# Side-chain changes in a nanobody designed against acylphosphatase

The target is an acylphosphatase from Pseudomonadota.

Target sequence: MADTGRDAETAVRIIVRGRVQGVGYRAFVLSQAQARGIAGWVRNRRNGDVEAVFAGPGGAVKALCEICREGPPYAAVEALDIIPADRQELSEVDMQDRFVLRPTL

Starting nanobody, numbered sequentially like the target: QVQLVESGGGLVQAGGSLRLSCAASGYTSSINWMGWYRQAPGKERELVAGIFIDIDLTYYADSVKGRFTISRDNAKNTVYLQMNSLKPEDTAVYYCAAYTRSNLDSLYWGQGTQVTVSS

Predicted structure:
């Protein structure tokens, strides 16, 4: 079907570990995703991680993931896992076609 | 569905290199991500490297950054893990895994290939 990877819809789930809560990380992700036209969501996890789903054009998703490795100035990203988003995560994105903050889990 | 077959494991001295291959068959056009996990005895399986096939977006665990490289061939049916500067702590069974666009709830898994790094 679609064979041009950079233009194809891509959905990823990321898990960010480090000093990434309470340092403006979610606001940073929201701003960067909106600037790139990426749909999805970001939230804190109670274990200290930040979790997000990015859905959009593959090139934009890739760029957003790269910027998330650095994070905002006060963050210290120690690890960032990038894996495919699952069906439940994608269905939540499909409903809104926007990037939103989600409650902490 | 999708079947994954790993190859390339073996015994190697520390500092050496190995190249793992994972050949996919079945509904391979629906694969959107492939990756390598490893599991050492008594430890949990961990993601080592992954690649989103359509956009070549790659991931590496911190423990292997700079030493391991994931890649794919033009056919999109095979991914490779080039493992350089191997250390004894890289000893594990390495498993290939894949997601498809049609089944986002679970990974397809290979049977695994043993990598043993001797000092």
């Amino acid at each position: 079907m679609a064979d041009t990877g950079r233009d194809a819809e891509t959905a990823v789930r990321i898990i960010v570990r480090g000093r990434v809560q309470g340092v403006g990380y979610r606001a940073f992700v929201l701003s960067q995703a909106q600037a790139r036209g990426i749909a999805g969501w970001v939230r804190n996890r109670r274990n200290g991680d930040v979790e997000a789903v990015f859905a959009g054009p593959g090139g934009a998703v890739k760029a957003l993931c790269e910027i998330c490795r650095e994070g905002p100035p006060y963050a210290a990203v120690e690890a960032l896992d990038i894996i495919p988003a699952d069906r439940q995560e994608l269905s939540e994105v499909d409903m809104q076609d926007r990037f939103v903050l989600r409650p902490t889990l | 569905q999708v079947q994954l077959v790993e190859s390339g494991g073996g015994l190697v001295q520390a500092g050496g290199s190995l190249r793992l291959s994972c050949a996919a068959s079945g509904y391979t056009s629906s694969i959107n991500w492939m990756g390598w996990y490893r599991q050492a005895p008594g430890k949990e399986r961990e993601l080592v490297a992954g690649i989103f096939i359509d956009i070549d977006l790659t991931y590496y665990a911190d423990s292997v950054k700079g030493r391991f490289t994931i890649s794919r061939d033009n056919a999109k049916n095979t991914v490779y893990l080039q493992m350089n500067s191997l250390k004894p702590e890289d000893t594990a069974v390495y498993y290939c895994a894949a997601y498809t666009r049609s089944n986002l709830d679970s990974l397809y898994w290979g049977q695994g290939t043993q990598v043993t790094v001797s000092s």

All structures and binding outcomes described here are computational predictions, not experimental measurements.

## The CDR2 side of the interface

The CDR2 mutation Y59L ranks worse than the starting sequence. Y59 lies against target L80, D81 and I82 and hydrogen-bonds to D81, whereas the leucine mutant cannot be placed reliably on the target. Leucine has neither the broad ring nor the hydroxyl, and either loss could matter.

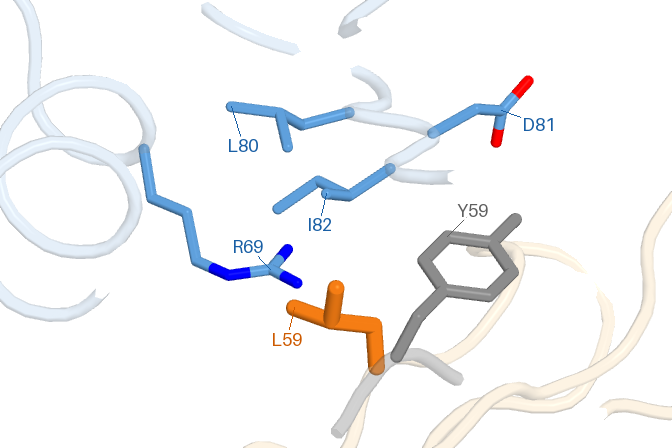
Y59L beside target R69, L80, D81 and I82, with the old side chain gray, the new one orange and target residues blue. Each close-up shows one of several predicted models, with close polar atoms joined by dashes; the text follows the consensus of the predictions, so the two can differ.

For I55F, also in CDR2, the predicted effect is negative. I55 rests on target T10 and on G58, a helix residue with no side chain. With phenylalanine the binding mode becomes uncertain, perhaps because a rigid ring is too bulky for such a close approach.

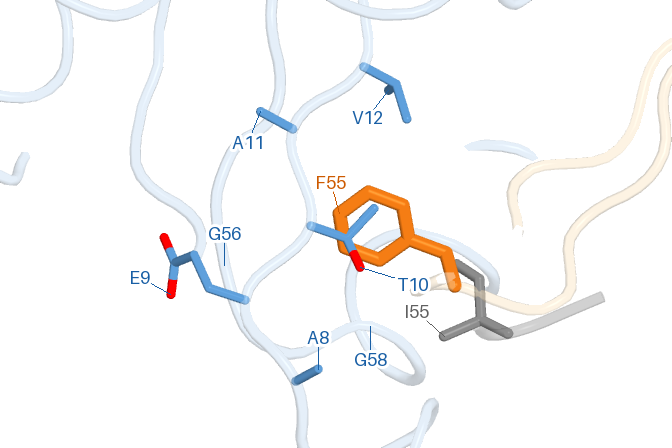
I55F overlaid on the parent pose, near target T10, V12 and G58.

The nearby mutation L57A is favored by the calculation. L57 leans on target K62, while the smaller alanine only grazes target I82, and the nanobody shifts. Its I55 now reaches K62, and its Y59 and framework L47 meet target I83. Y59 gives up its contact with L80 and its hydrogen bond to D81, and nanobody K65 moves away from the like-charged target R69.

Removing bulk probably lets CDR2 settle into a better fit, even at the cost of a hydrogen bond. The L57A mutant becomes the parent sequence.

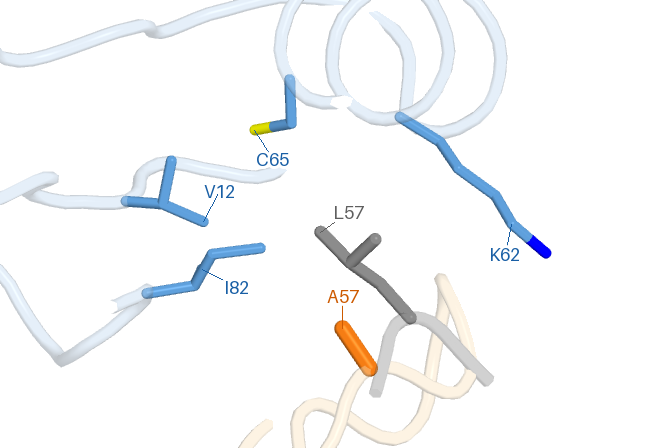
L57A with target V12, K62, C65 and I82.

Predicted affinity decreases sharply with D54S in CDR2. D54 makes only marginal contact with target T10, yet the serine mutant has no dependable docked position. So light a contact does not explain the result, although aspartate may help shape the loop.

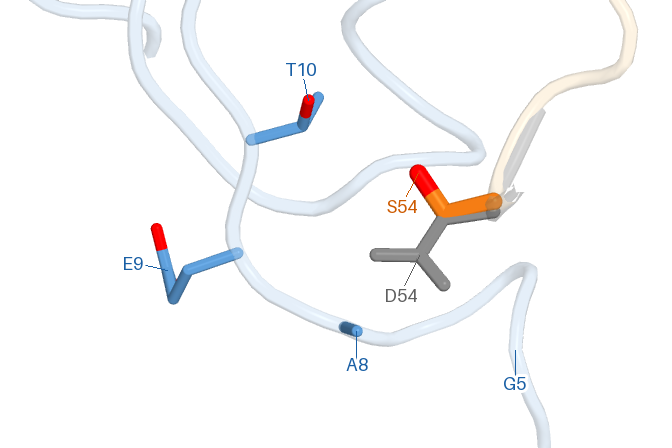
D54S with target A8, E9 and T10.

## Around target P84 and the G58 helix

In CDR3, Y99R ranks far worse than the parent sequence. Y99 sits against target P84 in the starting complex, and with arginine no convincing complex emerges. A long, positively charged side chain is probably a poor partner for the nonpolar proline ring.

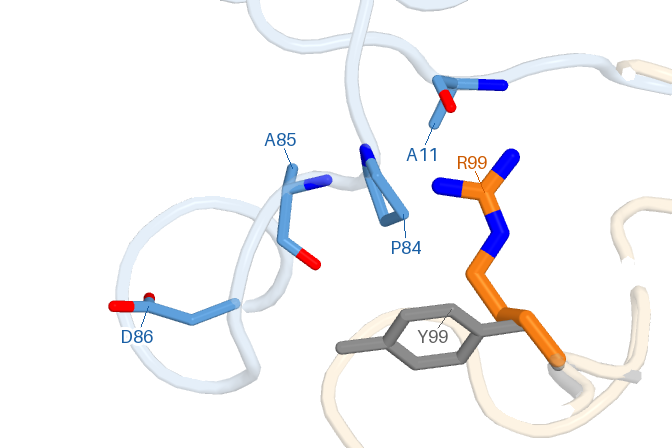
Y99R overlaid on the parent pose, near target A11, P84, A85 and D86.

The conservative CDR2 mutation I55V has a strongly negative predicted effect. In the parent sequence, I55 covers target G58 and K62, but the valine mutant's placement is unresolved. Valine is just one carbon smaller, so together with I55F this suggests a narrow tolerance for size.

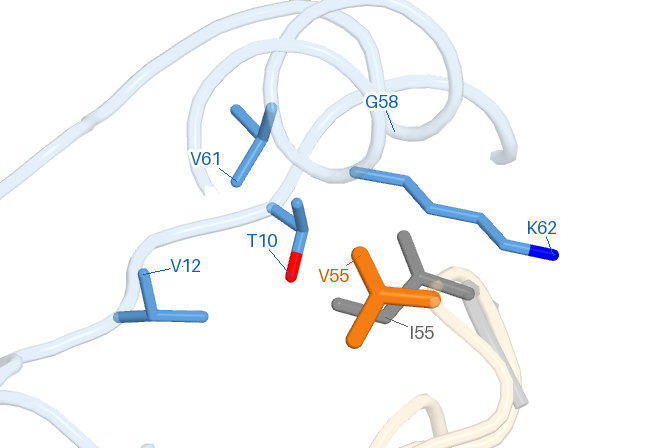
I55V with target T10, V12, G58 and K62.

Y59M is heavily disfavored. Nanobody Y59 now lies along target D81 and I83, and the methionine mutant finds no well-defined orientation. Because the hydrogen bond to D81 is already absent from the parent sequence, the flat aromatic ring is the likelier feature that both methionine and leucine fail to replace.

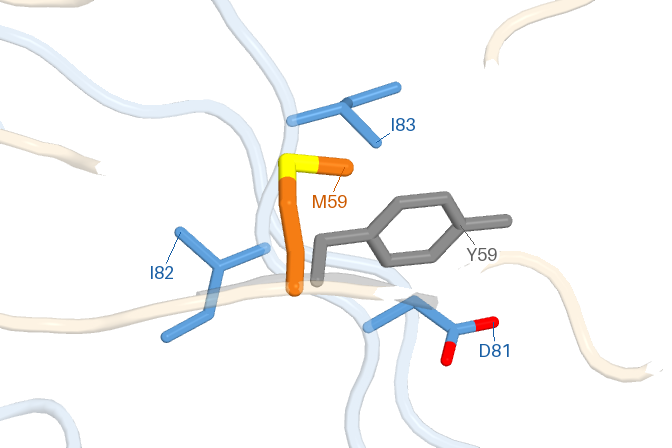
Y59M with target D81, I82 and I83.

With F52L in CDR2, predicted affinity drops steeply. F52 spans a hydrophobic patch formed by target V12, I82, I83 and P84, while the leucine mutant cannot be positioned with confidence. Leucine keeps the nonpolar character but presumably covers too little of the patch.

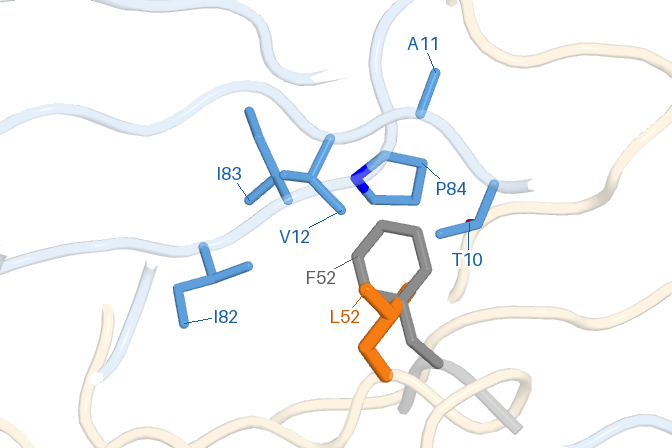
F52L with target V12, I82, I83 and P84.

I55D ranks far below the parent sequence. The isoleucine contacts with target G58 and K62 give way to an uncertain binding mode. Aspartate could in principle pair with the lysine, but this site appears to need nonpolar contact more than an opposite charge.

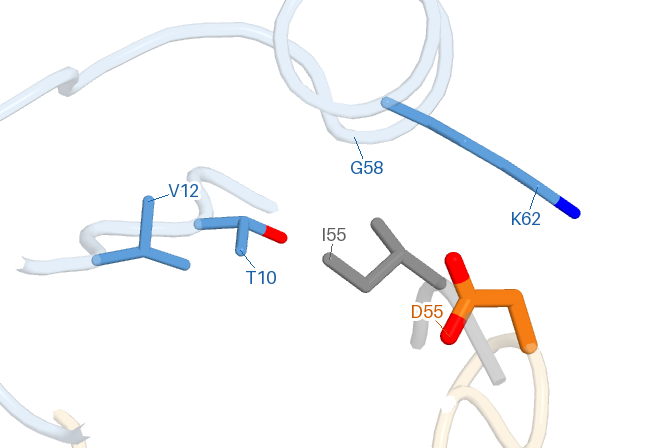
I55D overlaid on the parent pose, near target V12, G58 and K62.

The calculation strongly disfavors F52V. No reliable arrangement replaces the phenylalanine's contacts with target V12 and I82 to P84. Valine is shorter still than leucine and would probably leave much of this surface uncovered.

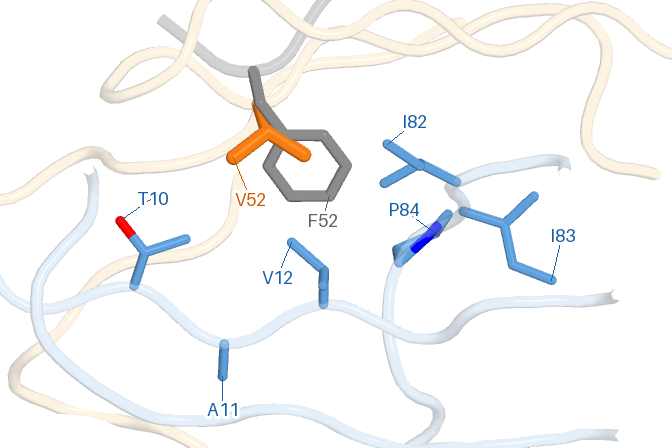
F52V with target V12, I82, I83 and P84.

The predicted effect of F52M is large and negative. Methionine comes closer to the reach of F52 over the same target patch, yet the complex is again poorly defined. A flexible chain seems unable to stand in for a rigid, flat ring.

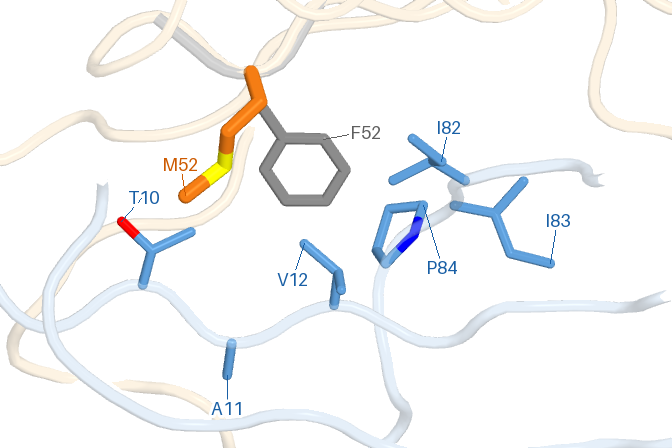
F52M with target V12, I82, I83 and P84.

## CDR3 and the neighboring loops

Predicted affinity increases with D105A in CDR3. D105 lies against target R87, a helix residue, and forms a salt bridge with it; A105 instead makes a backbone hydrogen bond to R87. Exposed salt bridges often contribute little because charged groups must shed water to pair, and the small neutral residue may allow a closer approach. This mutant, carrying L57A and D105A, is the new parent sequence.

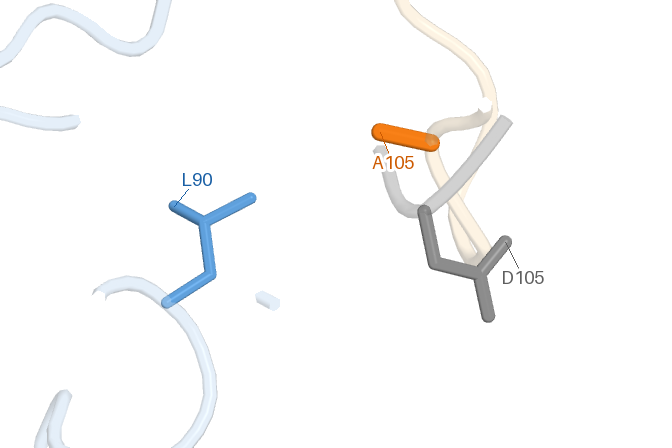
D105A near target L90, with the previous nanobody overlaid on the new pose.

Repeated in this background, F52L ranks far worse. The phenylalanine's contact with the target's V12 and I82 to P84 patch again gives way to an unresolved placement. The change in CDR3 evidently does not relieve the dependence on this ring.

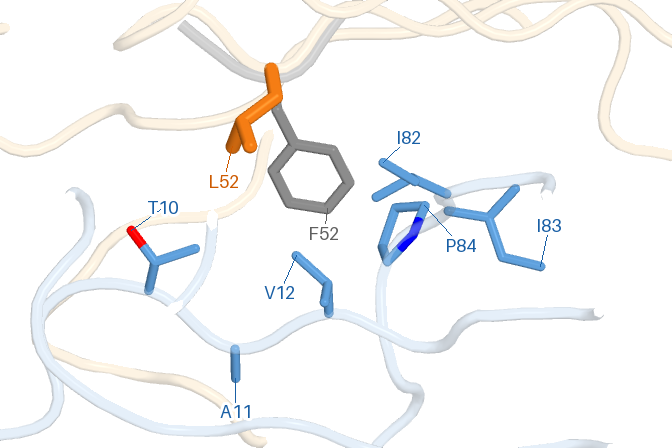
F52L overlaid on the pose of the D105A parent, near target V12, I82, I83 and P84.

The CDR1 mutation N32F is disfavored. N32 brushes target E9, T10 and A11, whereas phenylalanine keeps only a faint contact with A11. The larger ring gains no useful packing, and a small polar amide probably suits this partly polar strand better.

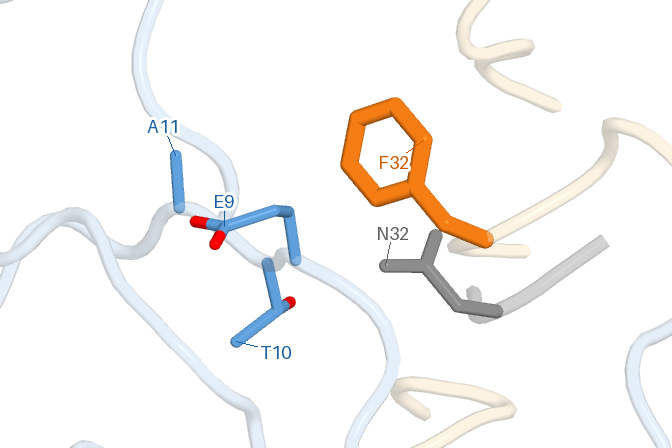
N32F with target E9, T10 and A11.

Y99P brings a large decrease in predicted affinity. In the current parent sequence, Y99 only skims target A85, and proline makes no persistent contact at all. Elsewhere, nanobody Y59 gains contact with target I82 and nanobody K65 forms a salt bridge with target D81, but nanobody D62 also approaches that like-charged aspartate. Proline restricts the backbone and may distort CDR3, a cost that the new contacts apparently cannot offset.

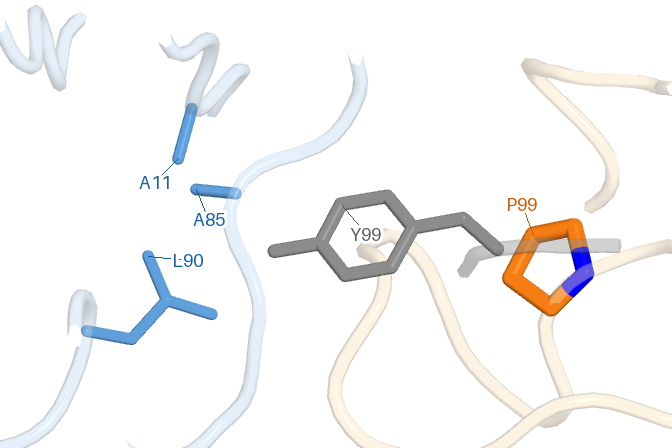
Y99P with target A11, A85 and L90.

For I55E, the predicted effect is strongly negative. I55 sits on target G58 and K62, and the glutamate mutant cannot be docked with any certainty. Extra length does not rescue an acidic side chain here, which supports the inference that the site needs a nonpolar residue of isoleucine's size and shape.

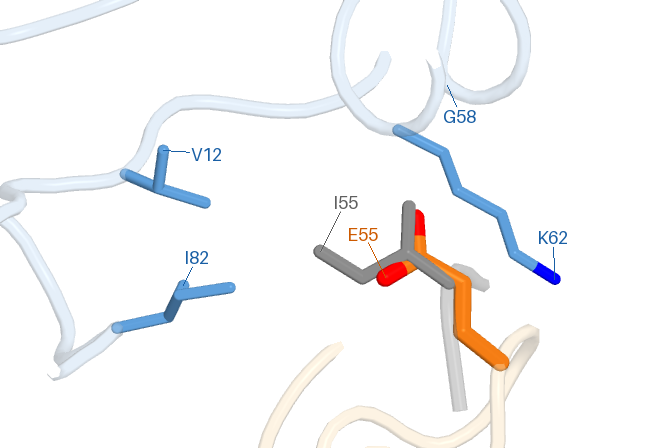
I55E overlaid on the parent pose, near target V12, G58, K62 and I82.

D54T ranks worse than the parent sequence. D54 lightly touches target E9 and T10, while threonine hydrogen-bonds to T10, and nanobody Y99 gains a hydrogen bond to the backbone of target A85. These added bonds do not account for the decline. As with D54S, a role for aspartate in the loop's conformation is possible but unproven.

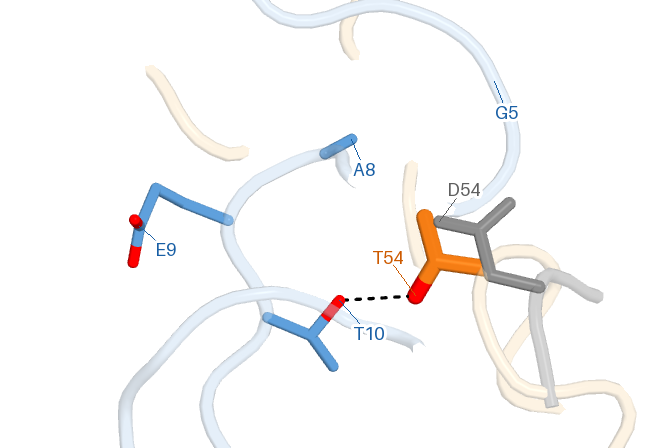
D54T with target A8, E9 and T10.

The calculation strongly favors Y99L. Tyrosine has only a glancing contact with target A85, whereas leucine nestles against target P84, and nanobody L104 gains contact with target A11. A compact hydrophobic side chain probably fits beside the proline better than tyrosine or arginine, without the backbone constraint of Y99P. The mutation is carried forward.

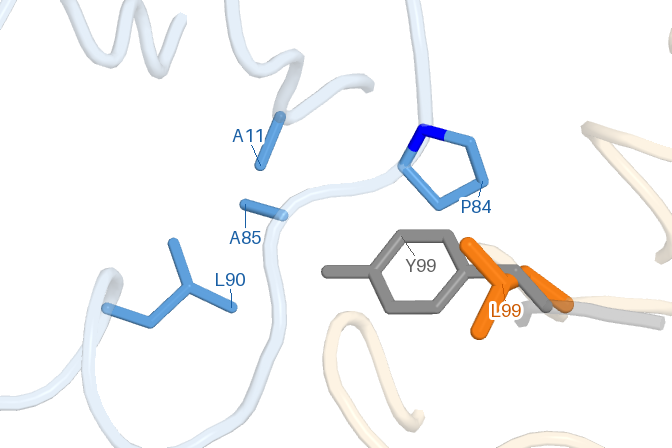
Y99L with target A11, P84, A85 and L90.

## The interface as a whole

The best-ranked design combines L57A, D105A and Y99L. It ranks far better than the starting nanobody, and its interface is predicted with moderate confidence.

Final sequence: QVQLVESGGGLVQAGGSLRLSCAASGYTSSINWMGWYRQAPGKERELVAGIFIDIDATYYADSVKGRFTISRDNAKNTVYLQMNSLKPEDTAVYYCAALTRSNLASLYWGQGTQVTVSS

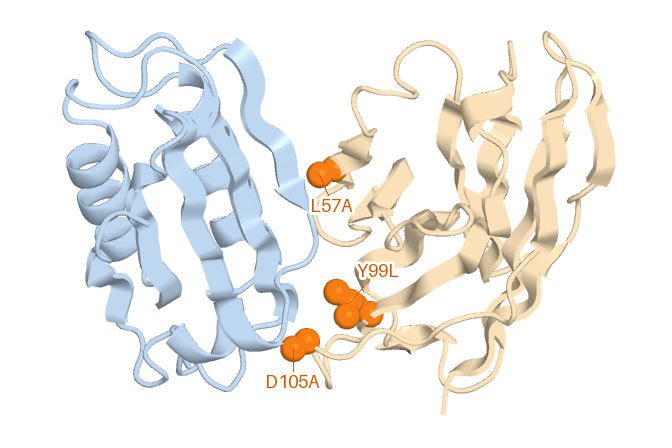
The final complex, with the target pale blue, the nanobody pale orange and side chains that differ from the start shown as orange spheres.

The predictions favor a binder that covers the target's hydrophobic surface at V12, I82, I83 and P84. Nanobody F52 spans this patch, W33 and L99 join it at P84, and L47 and Y59 flank it at I83. Aromatic rings are preferred at positions 52 and 59, a compact aliphatic side chain at 99, and isoleucine at 55, against target G58 and K62.

Small neutral residues are favored at the edges, where nanobody A57 meets target I82 and A105 meets target R87 and L90. Untested neighbors complete this side: nanobody L104 contacts target E9 and A11, and S106 hydrogen-bonds to R87. The calculation also prefers keeping nanobody D54 and N32, the latter hydrogen-bonded to target T10 in the final model.

The predictions argue against aliphatic replacements at 52 or 59, a change of size or an acidic group at 55, a bulky ring at 32, and arginine or proline at 99. On this target, close nonpolar fit appears to count for more than additional hydrogen bonds or salt bridges.